# Refining a nanobody against a Puppervirus helix-turn-helix protein

The target was a helix-turn-helix DNA binding domain protein from Puppervirus: MTPPRARTTDPETSHFAAPDNPTRLAQRLALLRAYRGSSRPLCDADAAARAGLTSEDGAWKRCSDLRAEGLVEFVLDSHGHALKVGGPRGRLVRISRITAAGRAYLRGR

The starting binder was a 115-residue nanobody: EVQLVESGGGLVQTGDSLRLSCAASGSISSNAPPAWFRQAPGKQRELVARVNRYVPNEYADFAKVRFTISRDTAKQTVYLQMSSLRPEDTAVYYCAVNEDDRMYWGQGTQVTVSS

This is the structural model for those sequences.
Amino acid sequence: MTPPRARTTDPETSHFAAPDNPTRLAQRLALLRAYRGSSRPLCDADAAARAGLTSEDGAWKRCSDLRAEGLVEFVLDSHGHALKVGGPRGRLVRISRITAAGRAYLRGR
Amino acid sequence: EVQLVESGGGLVQTGDSLRLSCAASGSISSNAPPAWFRQAPGKQRELVARVNRYVPNEYADFAKVRFTISRDTAKQTVYLQMSSLRPEDTAVYYCAVNEDDRMYWGQGTQVTVSS
Repeated sequence: MTPPRARTTDPETSHFAAPDNPTRLAQRLALLRAYRGSSRPLCDADAAARAGLTSEDGAWKRCSDLRAEGLVEFVLDSHGHALKVGGPRGRLVRISRITAAGRAYLRGR
Repeated sequence: EVQLVESGGGLVQTGDSLRLSCAASGSISSNAPPAWFRQAPGKQRELVARVNRYVPNEYADFAKVRFTISRDTAKQTVYLQMSSLRPEDTAVYYCAVNEDDRMYWGQGTQVTVSS
């Protein structure tokens, strides 16, 4: 299955994927603060736990949105692949960290 | 399914300027933040610059003064303007986007800066 087509032209004023409701905004900010407050990169599950989110809150989708917006980024190996480390359940998981843009985003809040 | 093609690399001398281009094809959302990375032999791939929508564009410390990233969303093209090039800027430069939690990379364009 192919992913949805991107538009060939996007206006310079395209909205960012901002949360439109207070709950979604609060979840995004809590996750960003979790990444900012950690001395090490976090997998989605650990970021969610620190942010007080459950799987029912769609925490992994919120983390994915932050990555798509450039506020959080995967830690990469030397070949550009997402680095995988041992996770909470003994499985390999990808880890992420807050970007400079994510830190700046929080400062404006 | 996203395809990224870099161009504009080459051999230049210290102090020269160079503009890299990255053309994107396929399905990319307007929110996917395009970025430039670079990798010198034996080194880890590192961020050079990223286009952001909420805050000013992000730059690595070595790039903050000398490089400018820009995006033409109408053409699905990302540019990296590099000035005051130095031998330590020698690397393969890669265009990248994160779409649906997958990192997409171009094939890279070589930039070589001689003294």

All structures and binding effects here were computed, not measured in a laboratory. Residues are numbered sequentially along each chain, without an antibody numbering scheme.

The site spanned a target helix carrying S64, R67 and A68, strands carrying E73, F74 and R94, a loop around L76 to G80, and a helix beginning near A100. The binder's Y54, in CDR2, lay against the target's F16, E69, L71 and Y105. Its R50 formed a salt bridge with target E73, and D101, in CDR3, paired with target R67 and R94. Framework residues F37, Q39, R45 and W105 held the loop.

Each variant was compared with the incumbent, the best design up to that point. Substitutions always refer to the binder.

## 1. S30→W, N52→W, Y54→Q

All told, this variant was predicted to bind far more weakly. Y54 had combined ring contacts with hydrogen bonds to the target's E69 and A17 backbone, whereas glutamine found no lasting partner. The binder adopted a different pose, with W52 against target I95, while CDR1 position 30 remained unengaged. Losing the ring and adding bulk nearby could both have contributed.

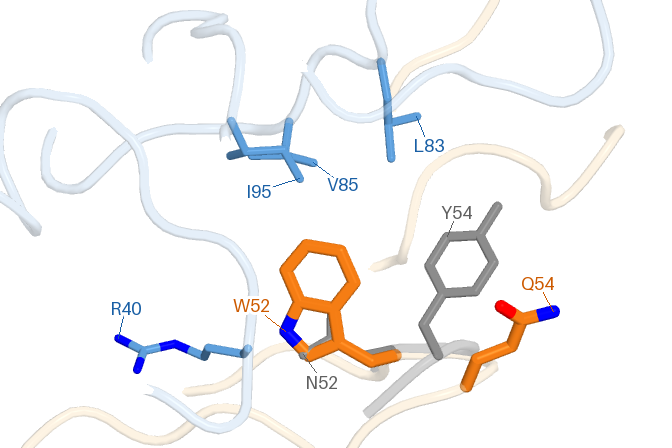
Y54→Q and N52→W near target R40, L83, V85 and I95, with the old binder overlaid on the new pose (old side chains gray, new orange, target blue). Here and below, any dashes link polar atoms that lie close in one sampled model; the text follows the consensus of the predictions, so the two can differ.

## 2. A32→V, N52→T, R53→K, R102→D

Engineered into the incumbent, these substitutions tightened predicted binding, making this the new incumbent. The pose shifted, and T52 settled against target A101, which asparagine had only grazed. Threonine's methyl group plausibly suited that small nonpolar surface. K53 gave up arginine's contact with target F16, V32 still only brushed A68, and position 102 stayed free. No substitution could be credited alone.

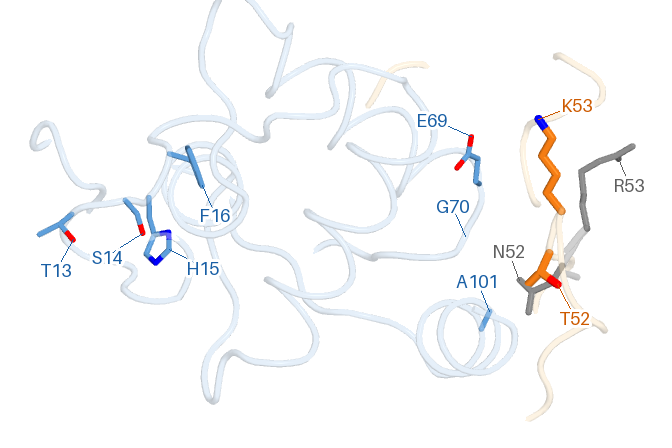
R53→K and N52→T near target F16, E69, G70 and A101.

## 3. Y54→H, N98→D, D101→L

Bearing these substitutions, the binder was predicted to bind much less strongly, and could not be placed reliably. Histidine shortened the ring that had rested on the target's E69 and Y105. In CDR3, leucine could not keep D101's salt bridge to target R67 or its hydrogen bond to S64, while D98 added charge at the contact's edge.

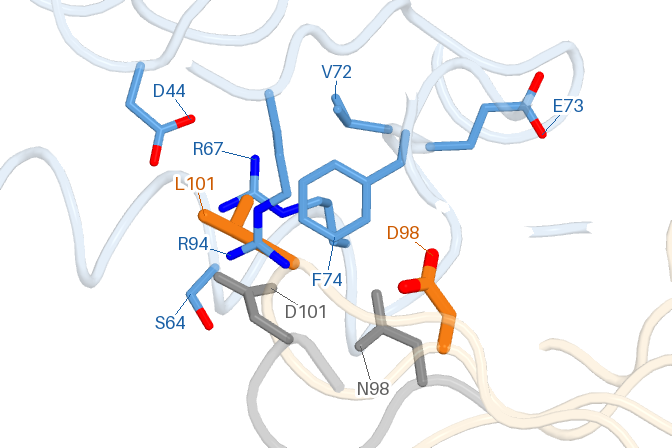
D101→L and N98→D, overlaid on the earlier pose, near target D44, S64, R67 and R94.

## 4. N31→Q

As for N31→Q, the binder ended up with about the same predicted affinity. Asparagine had skimmed target A68, while the longer glutamine reached H15, and the binder's R45 gained a hydrogen bond to the target's H79 backbone. These additions brought no clear benefit, and the incumbent stayed.

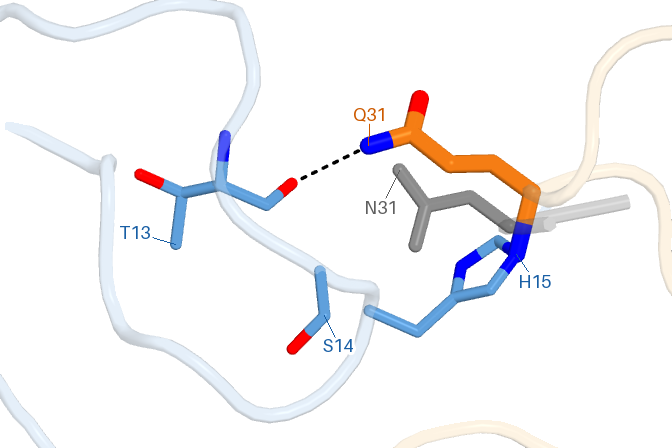
N31→Q near target T13, S14 and H15, with the old binder overlaid on the new pose.

## 5. D102→R

All told, the D102→R variant bound essentially no differently in the predictions, so D102 was retained. Neither side chain held a steady contact with the target. Because this reversed one substitution from variant 2, that earlier gain probably came from among the other three.

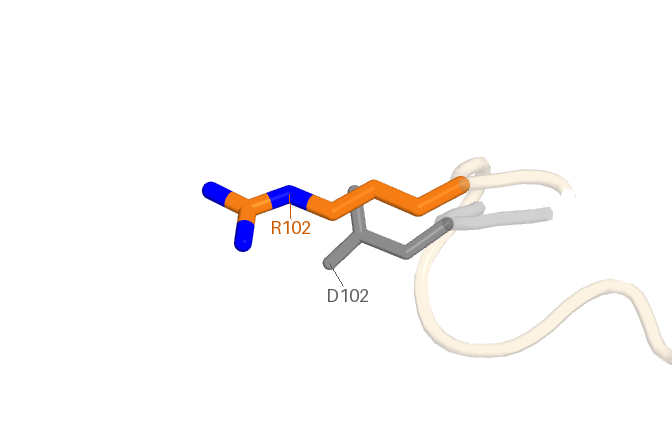
D102→R, with the old binder overlaid on the new pose and no target residue close enough to draw.

## 6. N31→L

Introduced into the incumbent, N31→L loosened predicted binding. Leucine lay against target A17, replacing asparagine's glancing contact with A68, which does not itself explain the loss. Since glutamine was tolerated, this peripheral CDR1 position may prefer a polar side chain.

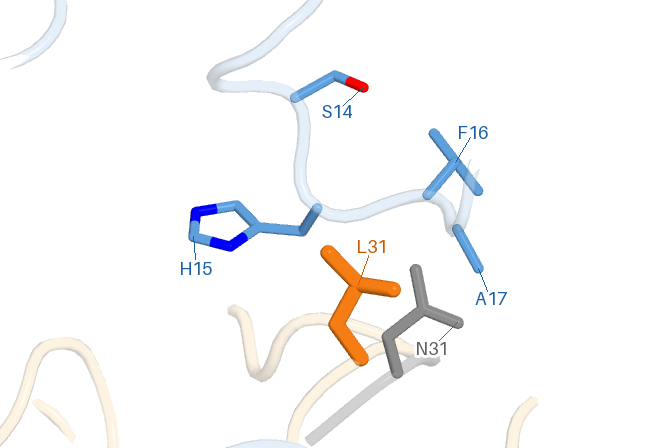
N31→L near target H15, F16 and A17, with the old binder overlaid on the new pose.

## 7. R50→T, N98→R, D101→E

With these substitutions, the binder was expected to bind far less strongly, and no dependable pose emerged. Threonine removed the charge that had paired with target E73. R98 put a positive charge where asparagine had bordered target R67, inviting repulsion, and E101 kept its charge but extended its reach. Their separate costs were unresolved.

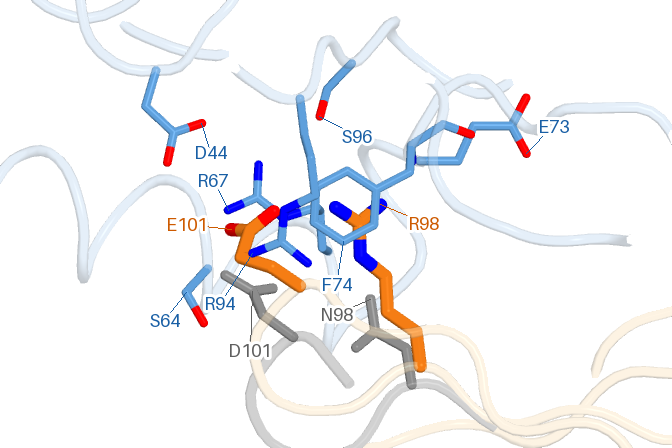
D101→E and N98→R, overlaid on the earlier pose, near target D44, S64, R67 and R94.

## 8. E99→A, D100→N, D101→F

As for this CDR3 trio, the binder ended up with better predicted binding and became the incumbent. D101 had paired with target R67 but also sat near the like-charged D44. Phenylalanine instead lay against the target's W60, K61 and S64, keeping the backbone hydrogen bond to R94. Exchanging mixed electrostatics for nonpolar contact may have helped, although the removal of two other acids, neither steadily touching the target, could also have mattered.

The pose shifted too. The binder's N98 met target R67, T52 reached G70, Y54 hydrogen-bonded to R28, and D102 now paired with R94, while V55 lost contact with A104.

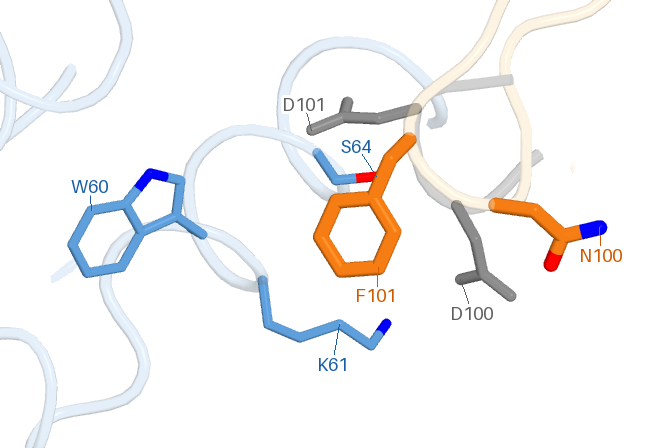
D101→F and D100→N near target W60, K61 and S64, with the old binder overlaid on the new pose.

## 9. Y54→R, E58→D, D102→N

Taken together, these substitutions gave far weaker predicted binding and an uncertain pose. Arginine brought positive charge to where Y54 had touched target R28, a possible source of repulsion. D58 shortened a side chain that had rested on target A100, and N102 neutralized the new partner of R94.

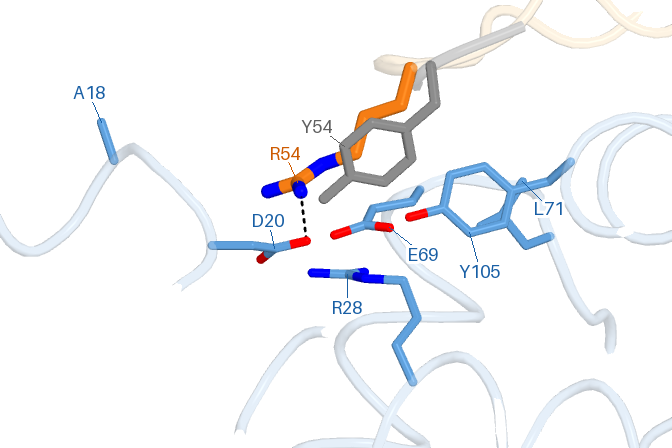
Y54→R near target R28, E69, L71 and Y105.

## 10. Y54→N, N98→F, D102→Q

Built into the incumbent, this set greatly loosened predicted binding, leaving the placement unresolved. Asparagine could offer hydrogen bonds but probably not tyrosine's reach across the target's R28, E69, L71 and Y105. F98 added bulk beside target R67, and Q102 lacked the charge for a salt bridge with R94.

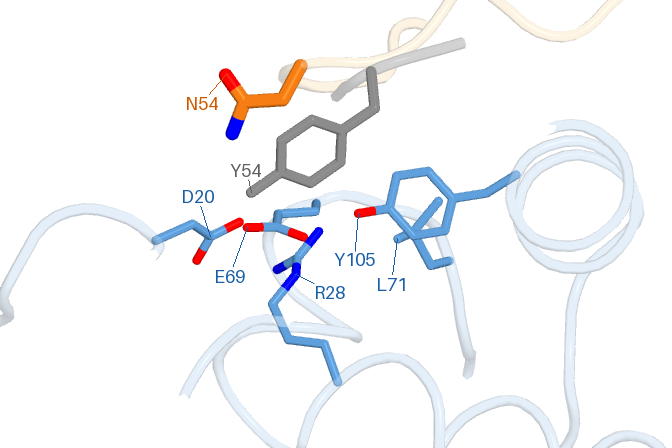
Y54→N near target R28, E69, L71 and Y105.

## 11. R50→K, Y54→I, D102→T

Carrying these substitutions, the binder was modelled as binding much less strongly, with no trustworthy pose. Isoleucine was nonpolar but had neither tyrosine's flat ring nor its hydroxyl. Lysine kept the charge facing target E73, though with different geometry, and T102 gave up the pairing with R94.

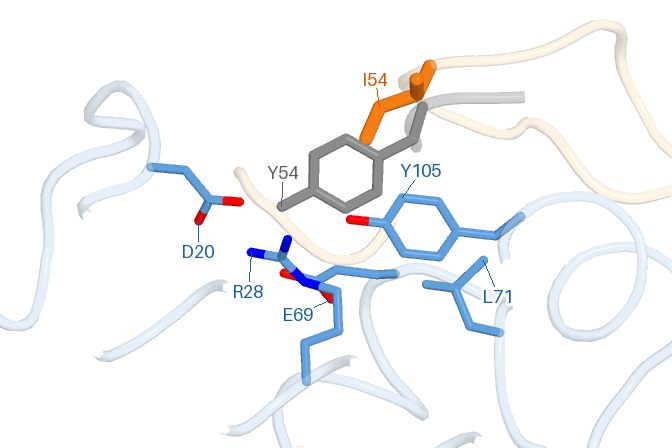
Y54→I, overlaid on the earlier pose, near target R28, E69, L71 and Y105.

## 12. T52→Y, F101→D, D102→K

As for this combination, the binder ended up far worse in predicted binding, and in a different pose. The restored D101 formed salt bridges with the target's R67 and R94, but K102 held no steady contact. Y52 lay against target E69 instead of G70 and A101, perhaps being too large for threonine's place. Attractive salt bridges did not guarantee a better interface.

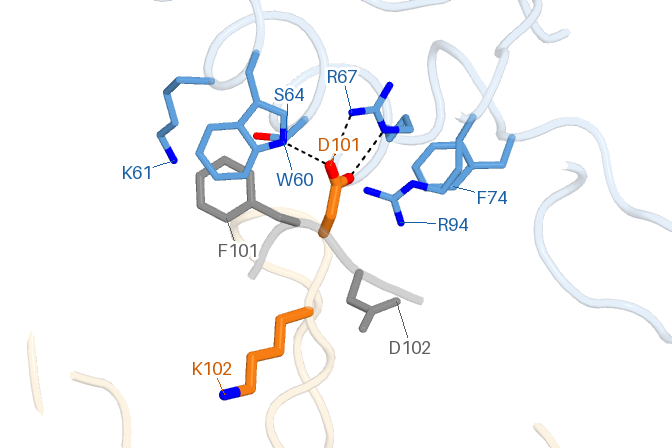
F101→D and D102→K near target W60, S64, R67 and R94.

## 13. V51→I, T52→D, V55→I, D102→W

All told, this variant was predicted to bind far more weakly, and its pose was unreliable. D52 placed an acid at the target's G70 and A101, near the acidic E69. The isoleucines enlarged V51, which had grazed E69, and V55, which had fitted against A101 and Y105. W102 removed the salt bridge to R94. Crowding and charge were both plausible causes.

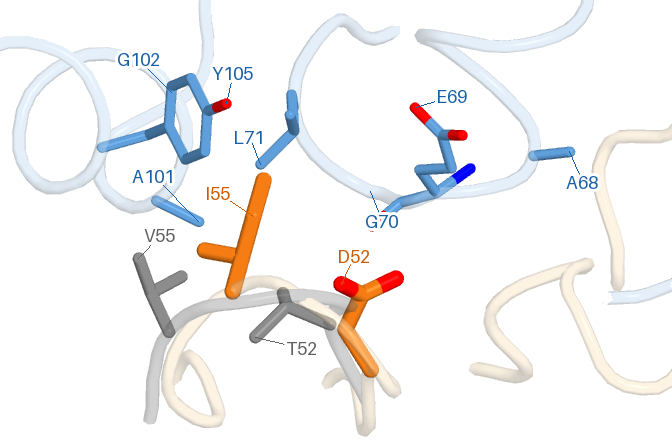
V55→I and T52→D, overlaid on the earlier pose, near target E69, G70, A101 and Y105.

## 14. N31→E, V32→K, R50→N, T52→V

Engineered into the incumbent, these substitutions sharply loosened computed binding, and no convincing pose remained. The CDR1 changes added charges where there had been little contact. V52 kept threonine's shape without its hydroxyl. The clearest chemical loss was R50, which had lain against target G70 and paired with E73, though it was not tested alone.

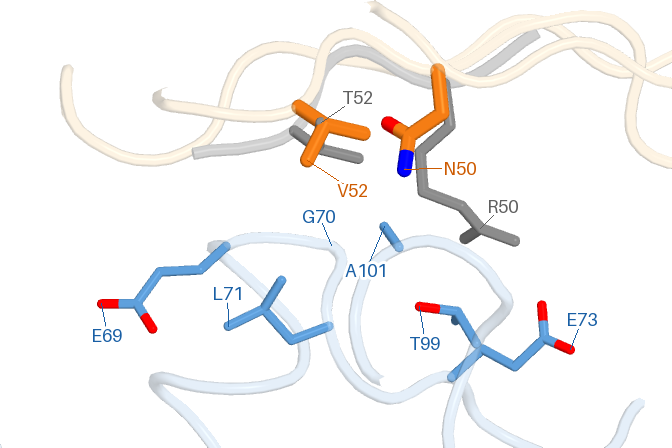
T52→V and R50→N, overlaid on the earlier pose, near target G70, E73 and A101.

## 15. K53→D, Y54→F, E58→Y, D102→N

Bearing these substitutions, the binder had much lower predicted affinity and no settled placement. Phenylalanine kept Y54's ring but lacked the hydroxyl available to the target's R28 and E69. D53 put an acid beside E69, Y58 added bulk at A100, and N102 lost the charge facing R94. The hydroxyl's own worth therefore remained uncertain.

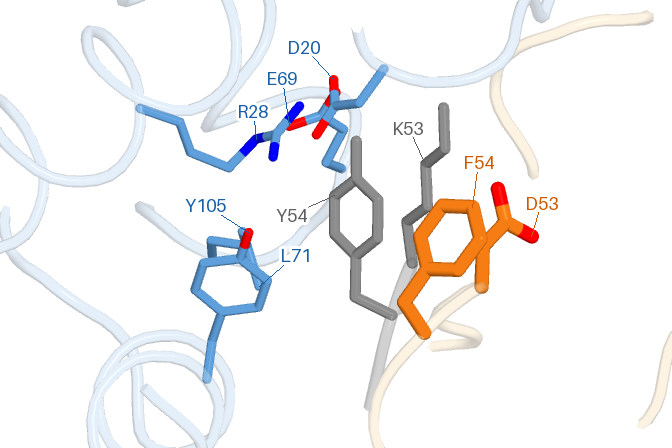
Y54→F and K53→D, overlaid on the earlier pose, near target R28, E69 and Y105.

## 16. P33→A

As for P33→A, the binder ended up binding better in the predictions and became the incumbent. Proline, in CDR1, had rested against the target's A68 and E69. Alanine kept the E69 contact and formed a backbone-to-backbone hydrogen bond with A68. Proline has no backbone NH to donate, so freeing that group plausibly explains the gain.

As the pose shifted, the binder's V55 regained target A104, while T52 left G70 and K53 lost a backbone hydrogen bond with E69.

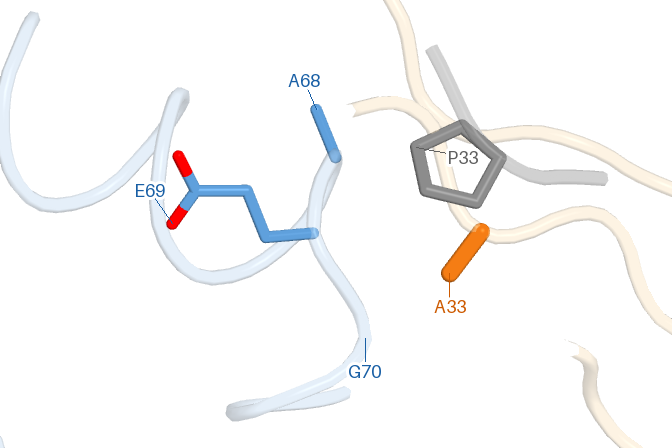
P33→A near target A68, E69 and G70.

## 17. E58→S, N98→D, F101→W

Overall, this variant was predicted to bind far more weakly, with its position on the target in doubt. Tryptophan may have been too large for F101's place against the target's W60, K61 and S64. Serine shortened the side chain touching A100, and whatever attraction D98 offered R67 did not rescue the combination.

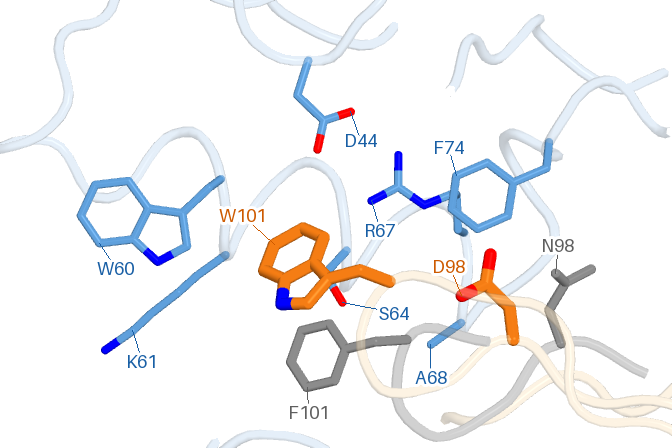
F101→W and N98→D near target W60, K61, S64 and R67.

## The final design

The best design was variant 16: EVQLVESGGGLVQTGDSLRLSCAASGSISSNVAPAWFRQAPGKQRELVARVTKYVPNEYADFAKVRFTISRDTAKQTVYLQMSSLRPEDTAVYYCAVNANFDMYWGQGTQVTVSS

It carried A32→V, P33→A, N52→T, R53→K, E99→A, D100→N, D101→F and R102→D. Its predicted binding was far better than the starting binder's, and its interface was modelled with confidence.

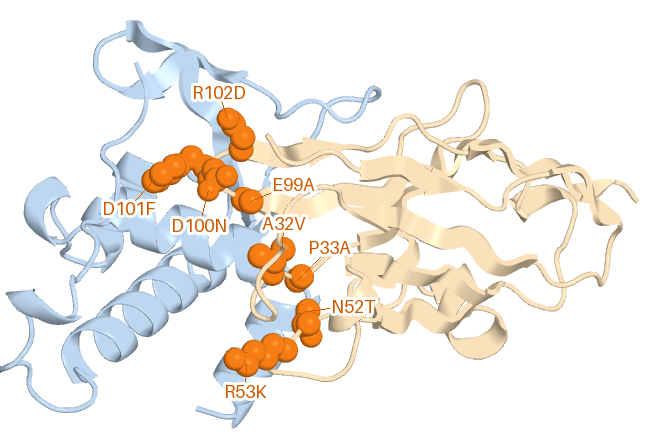
The final complex, target pale blue and binder pale orange, with side chains that differ from the start as orange spheres.

## What this target wants

The predictions favored alanine at binder position 33, with a backbone free to bond to target A68, the only gain traced to a single substitution. In CDR3 they favored phenylalanine at 101 against the target's W60, K61 and S64, with N98 beside R67 and an acid at 102 facing R94. That acid found its partner only after the pose shifted in variant 8.

In CDR2, the favored arrangement was arginine at 50 for target E73, a compact threonine at 52, tyrosine at 54 against E69 and Y105, valine at 55 against A101, A104 and Y105, and glutamate at 58 against A100. The binder's F37, Q39, R45, M103 and W105 held the target's F74 to G80 stretch, though none was varied.

The predictions argued against leucine at 31, and against combinations that replaced Y54 or N98, altered R50, or put a large ring at 52. Only the leucine was tested alone, so the other warnings apply to groups of substitutions rather than to any one residue.